Designing a nanobody against a Bacteroidota mRNA interferase

Target, mRNA interferase from Bacteroidota (the sequence may be one domain of it): MVKQYDVYWVDLNPTIGAEMQKIRPCVIVSPKELNIHLDTVIIIPITSAIHGYPYRVGCQLMDRDGEIATDQIRTIDKRRLKSRIATLTTDEIAKLQDILHQMFCE

Starting design, a nanobody, numbered sequentially along the chain: QVQLVESGGGLVQAEGSLRLSCLVSGDVPSFYVIGWYRQAPGKQREFVARIYDNGNIEYADSVRGRFTISKDNSKKTLYLQMGSLQPEDTAVYYCRLQVFDSYWGQGTQVTVSS

Backbone model:
Amino acid sequence: MVKQYDVYWVDLNPTIGAEMQKIRPCVIVSPKELNIHLDTVIIIPITSAIHGYPYRVGCQLMDRDGEIATDQIRTIDKRRLKSRIATLTTDEIAKLQDILHQMFCE
Amino acid sequence: QVQLVESGGGLVQAEGSLRLSCLVSGDVPSFYVIGWYRQAPGKQREFVARIYDNGNIEYADSVRGRFTISKDNSKKTLYLQMGSLQPEDTAVYYCRLQVFDSYWGQGTQVTVSS
């Protein structure tokens, strides 16, 4: 089962033959109720390019600093999920929830 | 820092076999994706095969059924067993380890003669 706030390797390439190089870590942000019933999930990519843009959230992943790029939130087909990496920490989840609330509800 | 060193390339006749090795050393992260890419003269580097940390394996369509990727964690070595080689498999083969950033080896030449 795909769980909210798990981080996966995700294939973000278009379905065009030879483009294989855009595998990226992404956090699942869609809630359990959608994840159970839909063939899609909502994800946010995580990047190592730390710019500190507004609404981006810092995290620790694979022994590296990362930045959750909330401005790049998107829906993808579950078949693009390749392998689970980790789950965000409680502190990272709280920060992300606060930022998503600010972005969409205020 | 992560270092990758490929070996095992060479000249082989069509329908032949080769086994490539990639030795991984340095400060290797606890979680990563590792695989093989290749670049023929005048062409873009293309994906060949990869292993995710959960053991899942992906192959490019052009090599599925002929190549086998594997790793030996005790030896810190990634392998590519290449069978039924054809002239179009001629390329420099690169090992890639991906965290956020990618680490690449220097490559090993594979030449398949007709």
């Amino acid at each position: 089962m795909v769980k909210q706030y798990d981080v996966y390797w995700v294939d973000l390439n278009p379905t065009i033959g030879a483009e294989m190089q855009k595998i990226r870590p992404c956090v699942i942000v869609s809630p359990k109720e959608l994840n159970i019933h839909l063939d899609t999930v909502i994800i946010i990519p995580i990047t190592s390019a730390i710019h500190g843009y507004p609404y981006r959230v810092g995290c620790q992943l694979m022994d590296r600093d990362g930045e959750i790029a909330t401005d790049q939130i998107r829906t993808i087909d579950k078949r693009r999920l390749k392998s689970r990496i980790a789950t965000l920490t409680t502190d990272e989840i709280a920060k992300l929830q606060d930022i998503l609330h600010q972005m969409f509800c205020e | 820092q992560v270092q990758l060193v490929e070996s095992g390339g060479g000249l082989v006749q069509a329908e032949g076999s080769l086994r490539l090795s990639c030795l991984v050393s340095g400060d290797v992260p606890s979680f990563y994706v590792i695989g093989w890419y290749r670049q023929a003269p005048g062409k873009q580097r293309e994906f060949v095969a990869r292993i995710y940390d959960n053991g899942n394996i992906e192959y490019a369509d052009s090599v599925r059924g002929r190549f086998t990727i594997s790793k030996d964690n005790s030896k810190k070595t990634l392998y590519l067993q290449m069978g039924s080689l054809q002239p179009e498999d001629t390329a420099v083969y690169y090992c890639r380890l991906q965290v956020f950033d990618s680490y690449w080896g220097q490559g090993t030449q594979v030449t398949v003669s007709s």

The structures and the effects described here all come from computation on modelled interfaces; none was measured in an experiment.

Q: Trial 1 applies F31L + D101Y to the starting design, one substitution in CDR1 and one in CDR3. What happens to predicted binding?

A: Predicted affinity falls sharply, and the starting design remains the working design. Before the change, the binder's F31 packs against the target's M62 and I85, while D101 hydrogen-bonds to the target's S48. With both substitutions in place, the model finds no placement it can trust, so the new contacts cannot be read. Y is much bulkier than D and may not fit at 101, but the pair leaves the blame undivided.

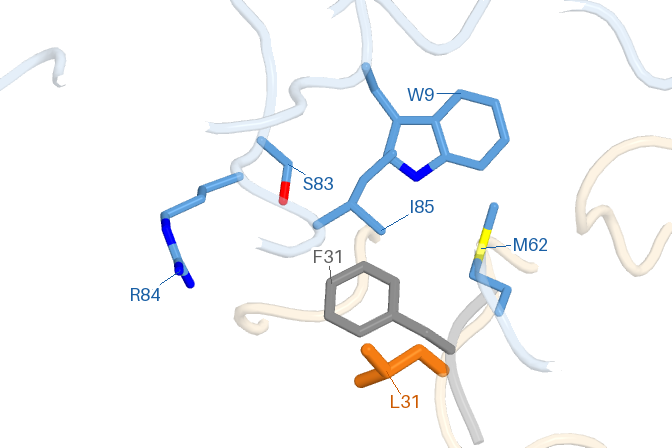
F31L, with the old side chain in gray, the new one in orange and target residues W9, M62, S83, R84 and I85 in blue. The close-ups each come from a single predicted structure, whose polar contacts are dashed; the text follows the consensus of the predictions, so the two can differ.

Q: Trial 2 applies N56L + E58D, both in CDR2. One swaps a polar side chain for an apolar one; the other shortens an acid. How does the pair fare?

A: The modelled interface improves, and both substitutions are carried forward. N56 has only a glancing contact with the target's K82, whereas L56 packs against it. D58 keeps the salt bridge that E58 makes with K82, though not its packing. Nearby, V33 and Y52 now also reach the target's I23, and N54 packs on S83; the backbone hydrogen bond from S30 to D63 is lost. A likely reason is that L56 adds apolar contact along K82 while the acid still answers its charge.

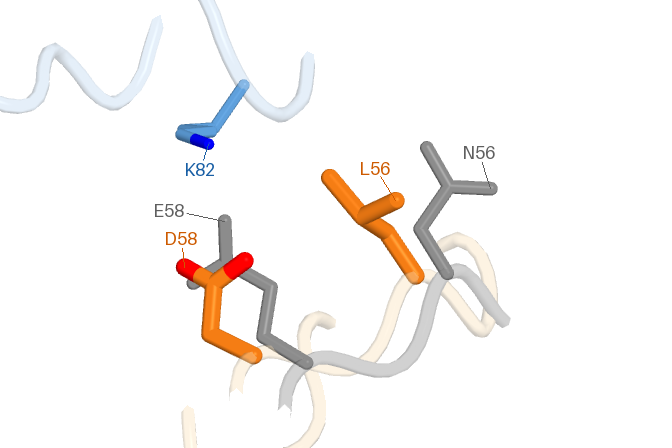
E58D and N56L beside target residue K82.

Q: Trial 3 applies V33Q + F100Q, placing the same polar side chain in CDR1 and in CDR3. Does the working design tolerate it?

A: No: it is predicted to bind far worse, and neither substitution is kept. F100 packs across a broad patch of the target, from P25 and I46 through T47, S48, L61 and M62 to R64 and G66. Q100 packs only on L61, though its side chain hydrogen-bonds to the backbone of L61 and R64. Q33 holds on to W9 but loses I23. New hydrogen bonds from R50 to Q21 and from N54 to the backbone of K82 do not rescue the result. Polar side chains probably pay too much for leaving apolar surroundings, though the trial cannot say which position matters more.

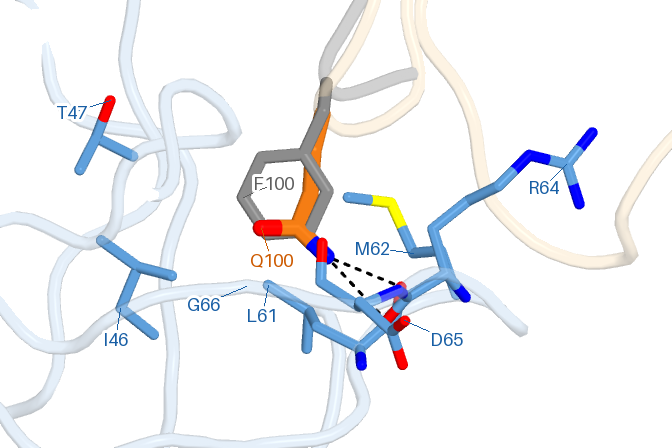
F100Q among target residues I46, T47, L61, M62, R64, D65 and G66.

Q: Trial 4 applies S30P + Q98L, in CDR1 and CDR3. Both remove a polar side chain. What is the effect?

A: Predicted affinity hardly moves, so the working design stays as it was. S30 gives up its hydrogen bond to the target's D63, and P30 makes no lasting contact. L98 still packs on W9 and I23, but the hydrogen bond from Q98 to the backbone of I23 is gone. Elsewhere, Y103 loses its hydrogen bond to R64, while D53 gains one to S83 and N54 gains one to the backbone of K82. These losses and gains may roughly cancel.

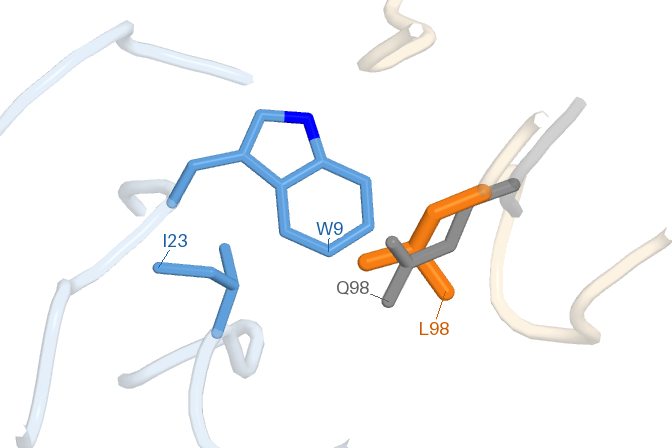
Q98L against target residues W9 and I23.

Q: Trial 5 applies Y52W + F100I. The CDR2 position keeps an aromatic ring, and the CDR3 position stays apolar. Is that enough?

A: Apparently not, since the modelled interface deteriorates and the working design is retained. W52 still packs on the target's W9, I23 and K82 and adds D11, but loses S83. I100 keeps I46, T47, S48, L61 and R64 while losing P25, M62 and G66. K82 also loses its packing with L56 and its salt bridge with D58. I is smaller than F and may fill the patch less completely, though W52 could share the fault.

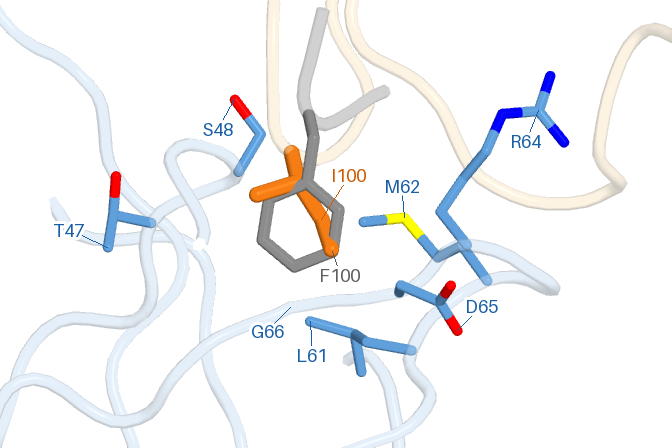
F100I beside target residues T47, S48, L61, M62, R64, D65 and G66.

Q: Trial 6 applies L56R + F100G, putting a positive charge in CDR2 and removing a side chain in CDR3. How does the binder respond?

A: It is predicted to bind far worse, and the substitutions are dropped. The binder shifts to a different pose. R56 no longer has a lasting contact where L56 had packed on the target's K82, and G100 just grazes M62 in place of the wide packing of F100. G has no side chain with which to fill that patch, a probable cause, although the charge at 56 arrives in the same trial.

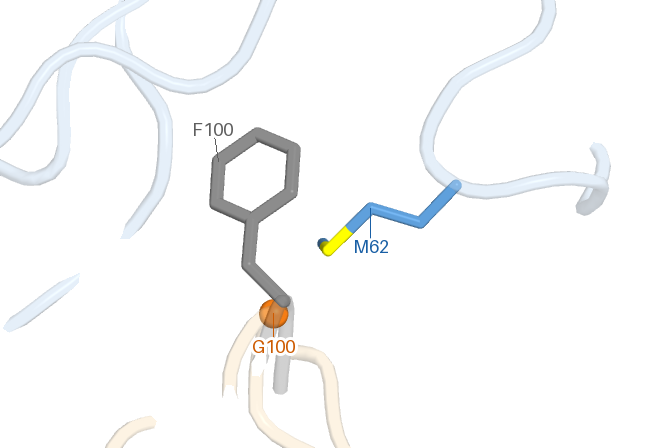
F100G near target residue M62, with the old binder laid onto the new pose.

Q: Trial 7 makes one substitution, R50I, in CDR2. Does this position need its positive charge?

A: The prediction shows no clear need: affinity stays about level, and R50 is retained. R50 packs on the target's I23, while I50 makes only light contact with Q21 and I23. Y52 gains a hydrogen bond to Q21, and Y103 loses one to R64. The charge at 50 seems to add little on balance, perhaps because I is also able to sit near an apolar neighbor.

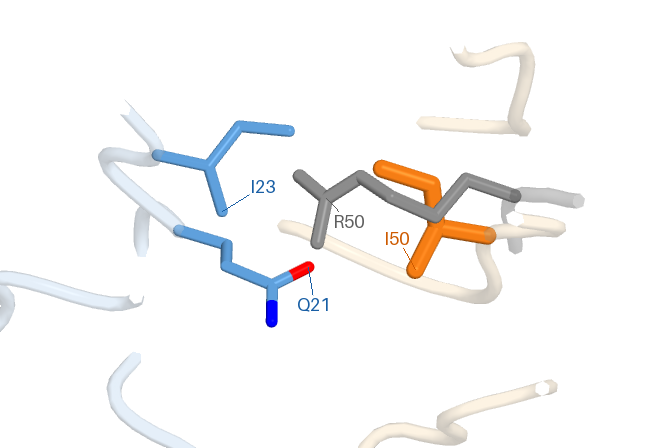
R50I beside target residues Q21 and I23.

Q: Trial 8 applies F31R + F100L. CDR1 exchanges an aromatic ring for a positive charge, and CDR3 exchanges one for a smaller apolar side chain. What follows?

A: Predicted affinity rises, and both substitutions join the working design. F31 had packed on the target's W9, M62 and I85; R31 keeps I85 and its side chain hydrogen-bonds to the backbone of R84 and I85. L100 retains P25, I46, S48, L61, M62 and R64, giving up T47 and G66. R45 now packs on M20, and V99 on R64. L100 probably works because it remains apolar, but the gain belongs to the pair as tested.

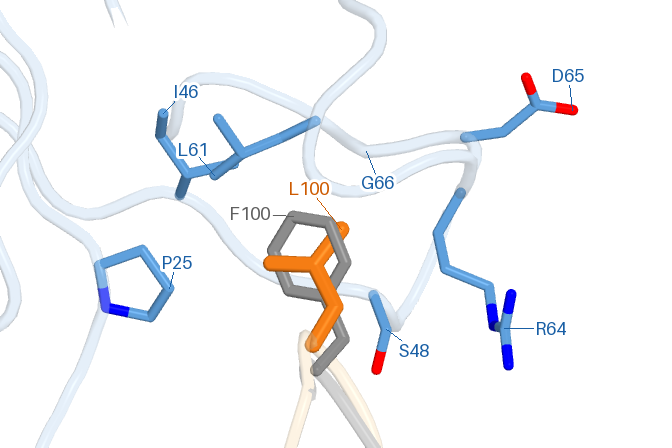
F100L among target residues P25, I46, S48, L61, R64, D65 and G66.

Q: Trial 9 applies D53L + Y103L, bringing the same apolar side chain into CDR2 and CDR3. Does the interface gain from it?

A: The modelled interface deteriorates, and the working design is unchanged. D53 loses its hydrogen bond to the target's S83 and Y103 loses its own to R64; neither L finds a stable contact in exchange. R31 also loses its packing on I85 and its hydrogen bond to the backbone of R84, and now lies near the like charge of R84. New packing by F47 and D58 on M20 does not make up the difference. L cannot form side-chain hydrogen bonds, which may explain the fall, with the two positions unseparated.

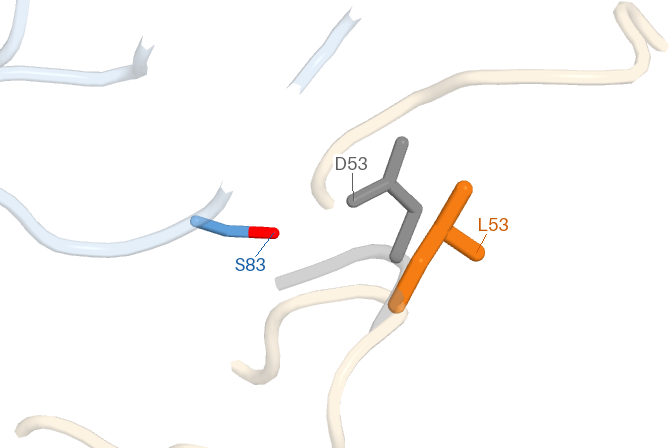
D53L near target residue S83.

Q: Trial 10 applies Y52N + V99I. CDR2 loses an aromatic ring, while CDR3 gains a slightly larger apolar side chain. With what result?

A: The pair is predicted to bind far worse and is not kept. Y52 packs on the target's W9, I23, K82 and S83, and V99 on M62 and R64. After the change, the modelled placement is too uncertain to assign contacts. Losing the ring at 52 is a plausible cause, since N offers much less apolar surface, but V99I is not cleared by this trial.

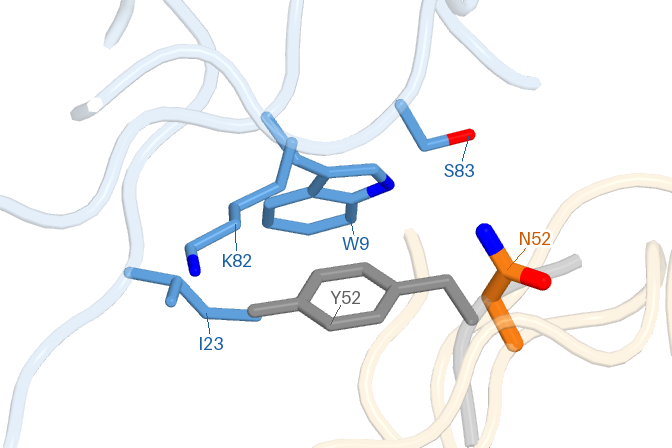
Y52N at target residues W9, I23, K82 and S83, with the variant laid onto the earlier design's pose.

Q: Trial 11 applies Y52Q + L100Q, a polar amide at each of two positions in CDR2 and CDR3. Can the interface absorb both?

A: Predicted affinity drops heavily, and the working design stands. Y52 had covered the target's W9, I23, K82 and S83, while L100 had packed on P25, I46, S48, L61, M62 and R64. The model gives no dependable position for the double variant. Both substitutions replace largely apolar contact with polarity, which probably hurts, but their separate shares are unknown.

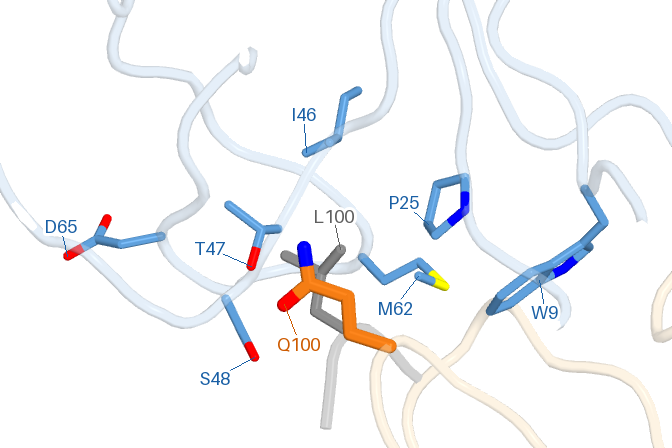
L100Q among target residues W9, P25, I46, T47, S48, M62 and D65.

Q: Trial 12 applies R31D + Y52D, introducing a negative charge in CDR1 and another in CDR2. How does the modelled interface react?

A: It deteriorates severely, so both are discarded. R31 had hydrogen-bonded to the backbone of the target's R84 and I85 and packed on I85; Y52 had packed on W9, I23, K82 and S83. No reliable arrangement emerges with D at both sites. Although D might be expected to attract nearby K82 and R84, it is short and lacks Y's ring, a possible reason that its charge does not help.

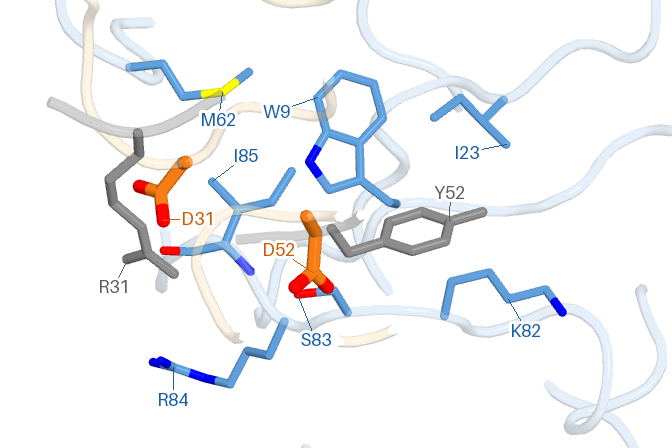
R31D and Y52D near target residues W9, I23, M62, K82, S83, R84 and I85, with the variant laid onto the earlier design's pose.

Q: Trial 13 tests D101G alone, removing an acidic side chain from CDR3. What does the prediction say?

A: Binding is predicted to be about as good as before, and D101 stays. In the working design D101 forms a salt bridge with the target's R64; G101 has just a slight contact with S48. V99 also loses its packing on R64, and Q44 its packing on A18. The salt bridge therefore appears to contribute little overall, perhaps because pairing the charges also means giving up their contact with water.

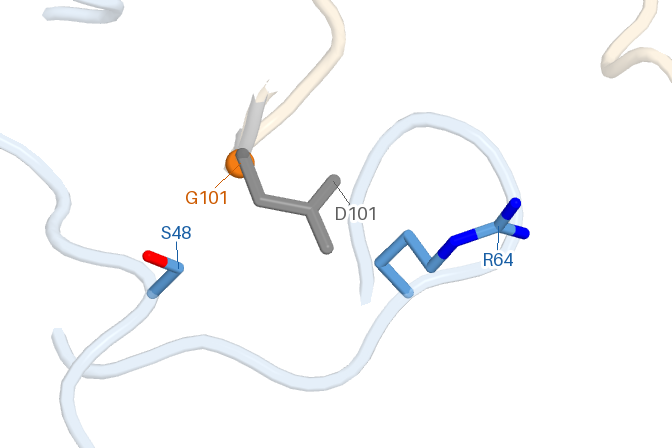
D101G beside target residues S48 and R64.

Q: Trial 14 tests V99T alone, a polar side chain of similar size in CDR3. Does it shift the balance?

A: Hardly: the modelled interface is neither clearly improved nor clearly worsened, and V99 remains. T99 keeps its packing on the target's M62 but loses R64. Meanwhile, S48 gains a hydrogen bond from the backbone of L100 and another from D101. The similar size of V and T may be why the change is tolerated.

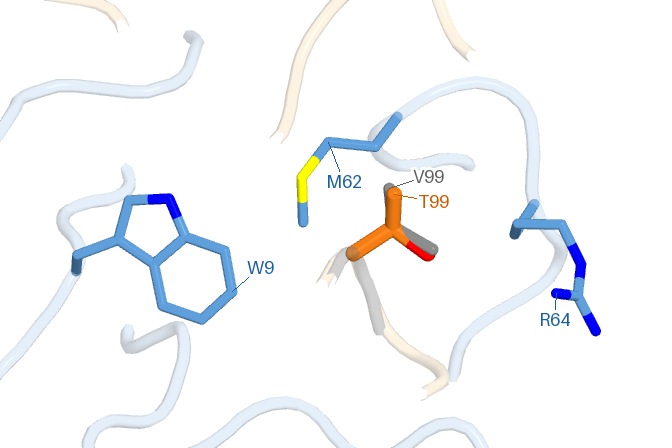
V99T near target residues W9, M62 and R64.

Q: Trial 15 tests P29R alone, placing a long, positively charged side chain in CDR1. What changes?

A: The design is predicted to bind better, and R29 is carried forward. The direct contacts do not explain why: P29 had only a faint contact with the target's R64, and R29 has no lasting one at all. Around it, S30 begins to pack on M62 and L100 on T47, while R31 comes close to the like charge of R84. The small packing gains may help, but the origin of the improvement remains open.

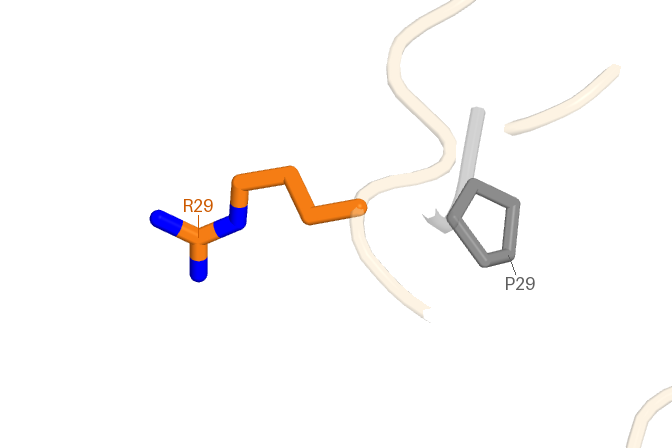
P29R, with the old binder laid onto the new pose and no target residue close enough to be drawn.

Q: Trial 16 tests L100Y alone, bringing an aromatic ring with a hydroxyl group to the CDR3 position. Does it suit the site?

A: Predicted affinity falls steeply, and L100 is kept. Y100 packs on the target's P25, S48, M62 and R64, and its side chain hydrogen-bonds to the backbone of T47 and S48. Yet it loses packing on I46 and T47. Further away, R31 and R50 lose hydrogen bonds to the backbone of R84 and Q21, and D58 nears the like charge of D11. Since F was accepted here earlier, the added polar hydroxyl may be part of the problem.

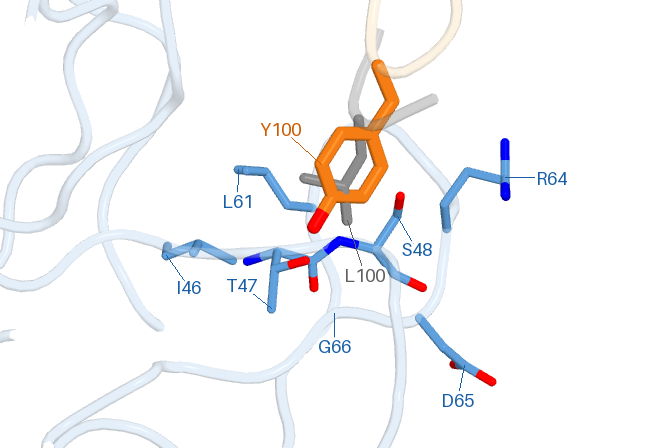
L100Y among target residues I46, T47, S48, L61, R64, D65 and G66.

Q: Trial 17 applies Y52N + L100S, shrinking two side chains and making both positions more polar. How does it compare with the working design?

A: It is predicted to bind much worse and is set aside. Y52 had packed on the target's W9, I23, K82 and S83, and L100 on P25, I46, T47, S48 and R64. The model cannot place the variant with confidence, so there are no new contacts to interpret. Two losses of apolar surface are a reasonable suspicion, without showing which costs more.

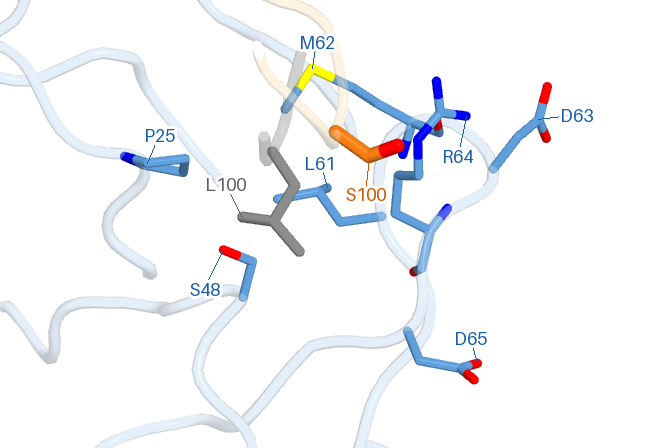
L100S near target residues P25, S48, L61, M62, D63, R64 and D65, with the variant laid onto the earlier design's pose.

Q: Trial 18 applies N54Q + V99E, lengthening an amide in CDR2 and adding an acid in CDR3. Is the extra reach useful?

A: Not by this prediction: the modelled interface deteriorates greatly, and the working design is kept. Q54 hydrogen-bonds to the backbone of the target's R84, whereas N54 had bonded to that of K82 and packed on S83. E99 gains a salt bridge with R64 but loses packing on M62. V33 also loses I23, and S30 loses M62. Replacing apolar V with a charge may cost more than the salt bridge returns, but N54Q could contribute too.

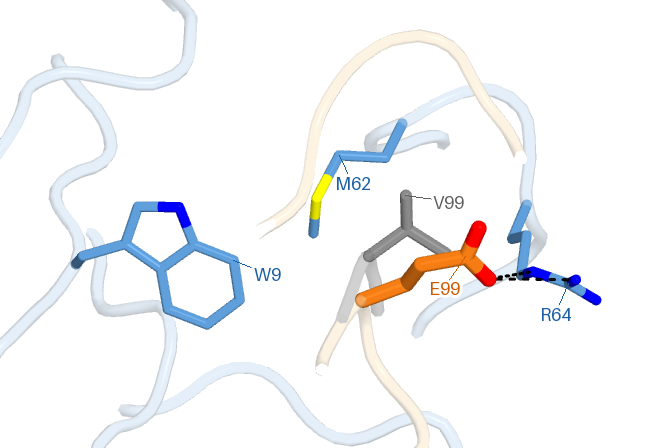
V99E beside target residues W9, M62 and R64.

Q: Trial 19 applies S30R + Y52W, adding a positive charge in CDR1 and a larger aromatic ring in CDR2. Where does this leave binding?

A: Predicted affinity falls by a large margin, and neither substitution is adopted. R30 packs on the target's D63 and hydrogen-bonds to the backbone of M62, but it sits near the like charge of R64. W52 keeps W9, I23 and K82 while losing S83. L56 no longer packs on K82, and R50 loses its hydrogen bond to the backbone of Q21. Repulsion between R30 and R64 may contribute, though W52 cannot be excluded.

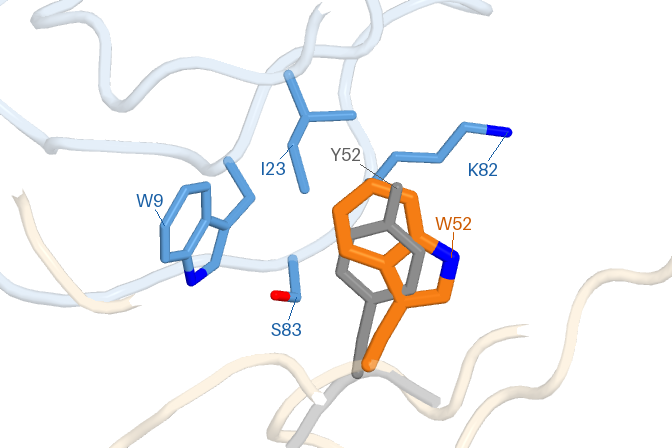
Y52W against target residues W9, I23, K82 and S83.

Q: Which design is the overall best?

A: It is the working design set in trial 15, predicted to bind far better than the starting design. It carries P29R + F31R + N56L + E58D + F100L.

Final design: QVQLVESGGGLVQAEGSLRLSCLVSGDVRSRYVIGWYRQAPGKQREFVARIYDNGLIDYADSVRGRFTISKDNSKKTLYLQMGSLQPEDTAVYYCRLQVLDSYWGQGTQVTVSS

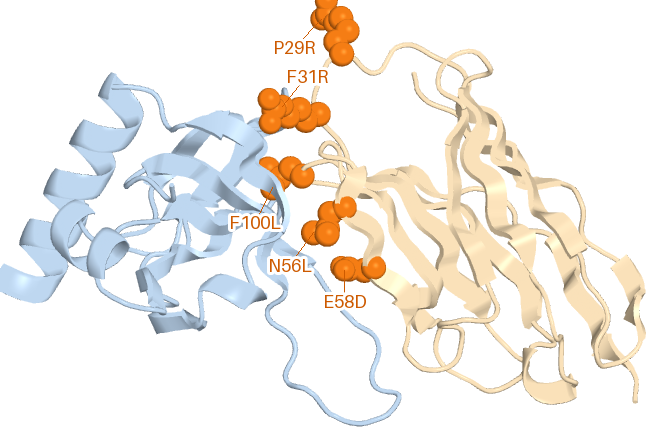
The whole final complex, with the target in pale blue, the binder in pale orange and the side chains that differ from the start as orange spheres.

Q: What does this target want from a binder?

A: The predictions favor an apolar side chain at 100, facing the target's P25, I46, T47, S48 and R64. L and F both serve in designs that were kept; Y alone is much worse, and I, Q, G and S all appear in losing pairs. At 52, they favor keeping Y against W9, I23, K82 and S83. W, N, Q and D all lose there, though always alongside another substitution.

In CDR2, L56 with D58 suits K82 by joining apolar packing to an opposite charge. In CDR1, R31 is favored alongside L100, and R29 helps on its own for reasons the contacts leave unclear. Positive charge is not welcome everywhere, however: the pairs containing R30 or R56 do badly.

Some positions look forgiving: I50, T99 and G101 each leave the prediction about level, as does the pair P30 + L98. It seems wise to keep V33, D53, N54 and Y103, whose replacements appear only in losing pairs. Above all, avoid polar or very small side chains at 100, avoid giving up Y52, and do not count on a new hydrogen bond or salt bridge to repay lost apolar packing.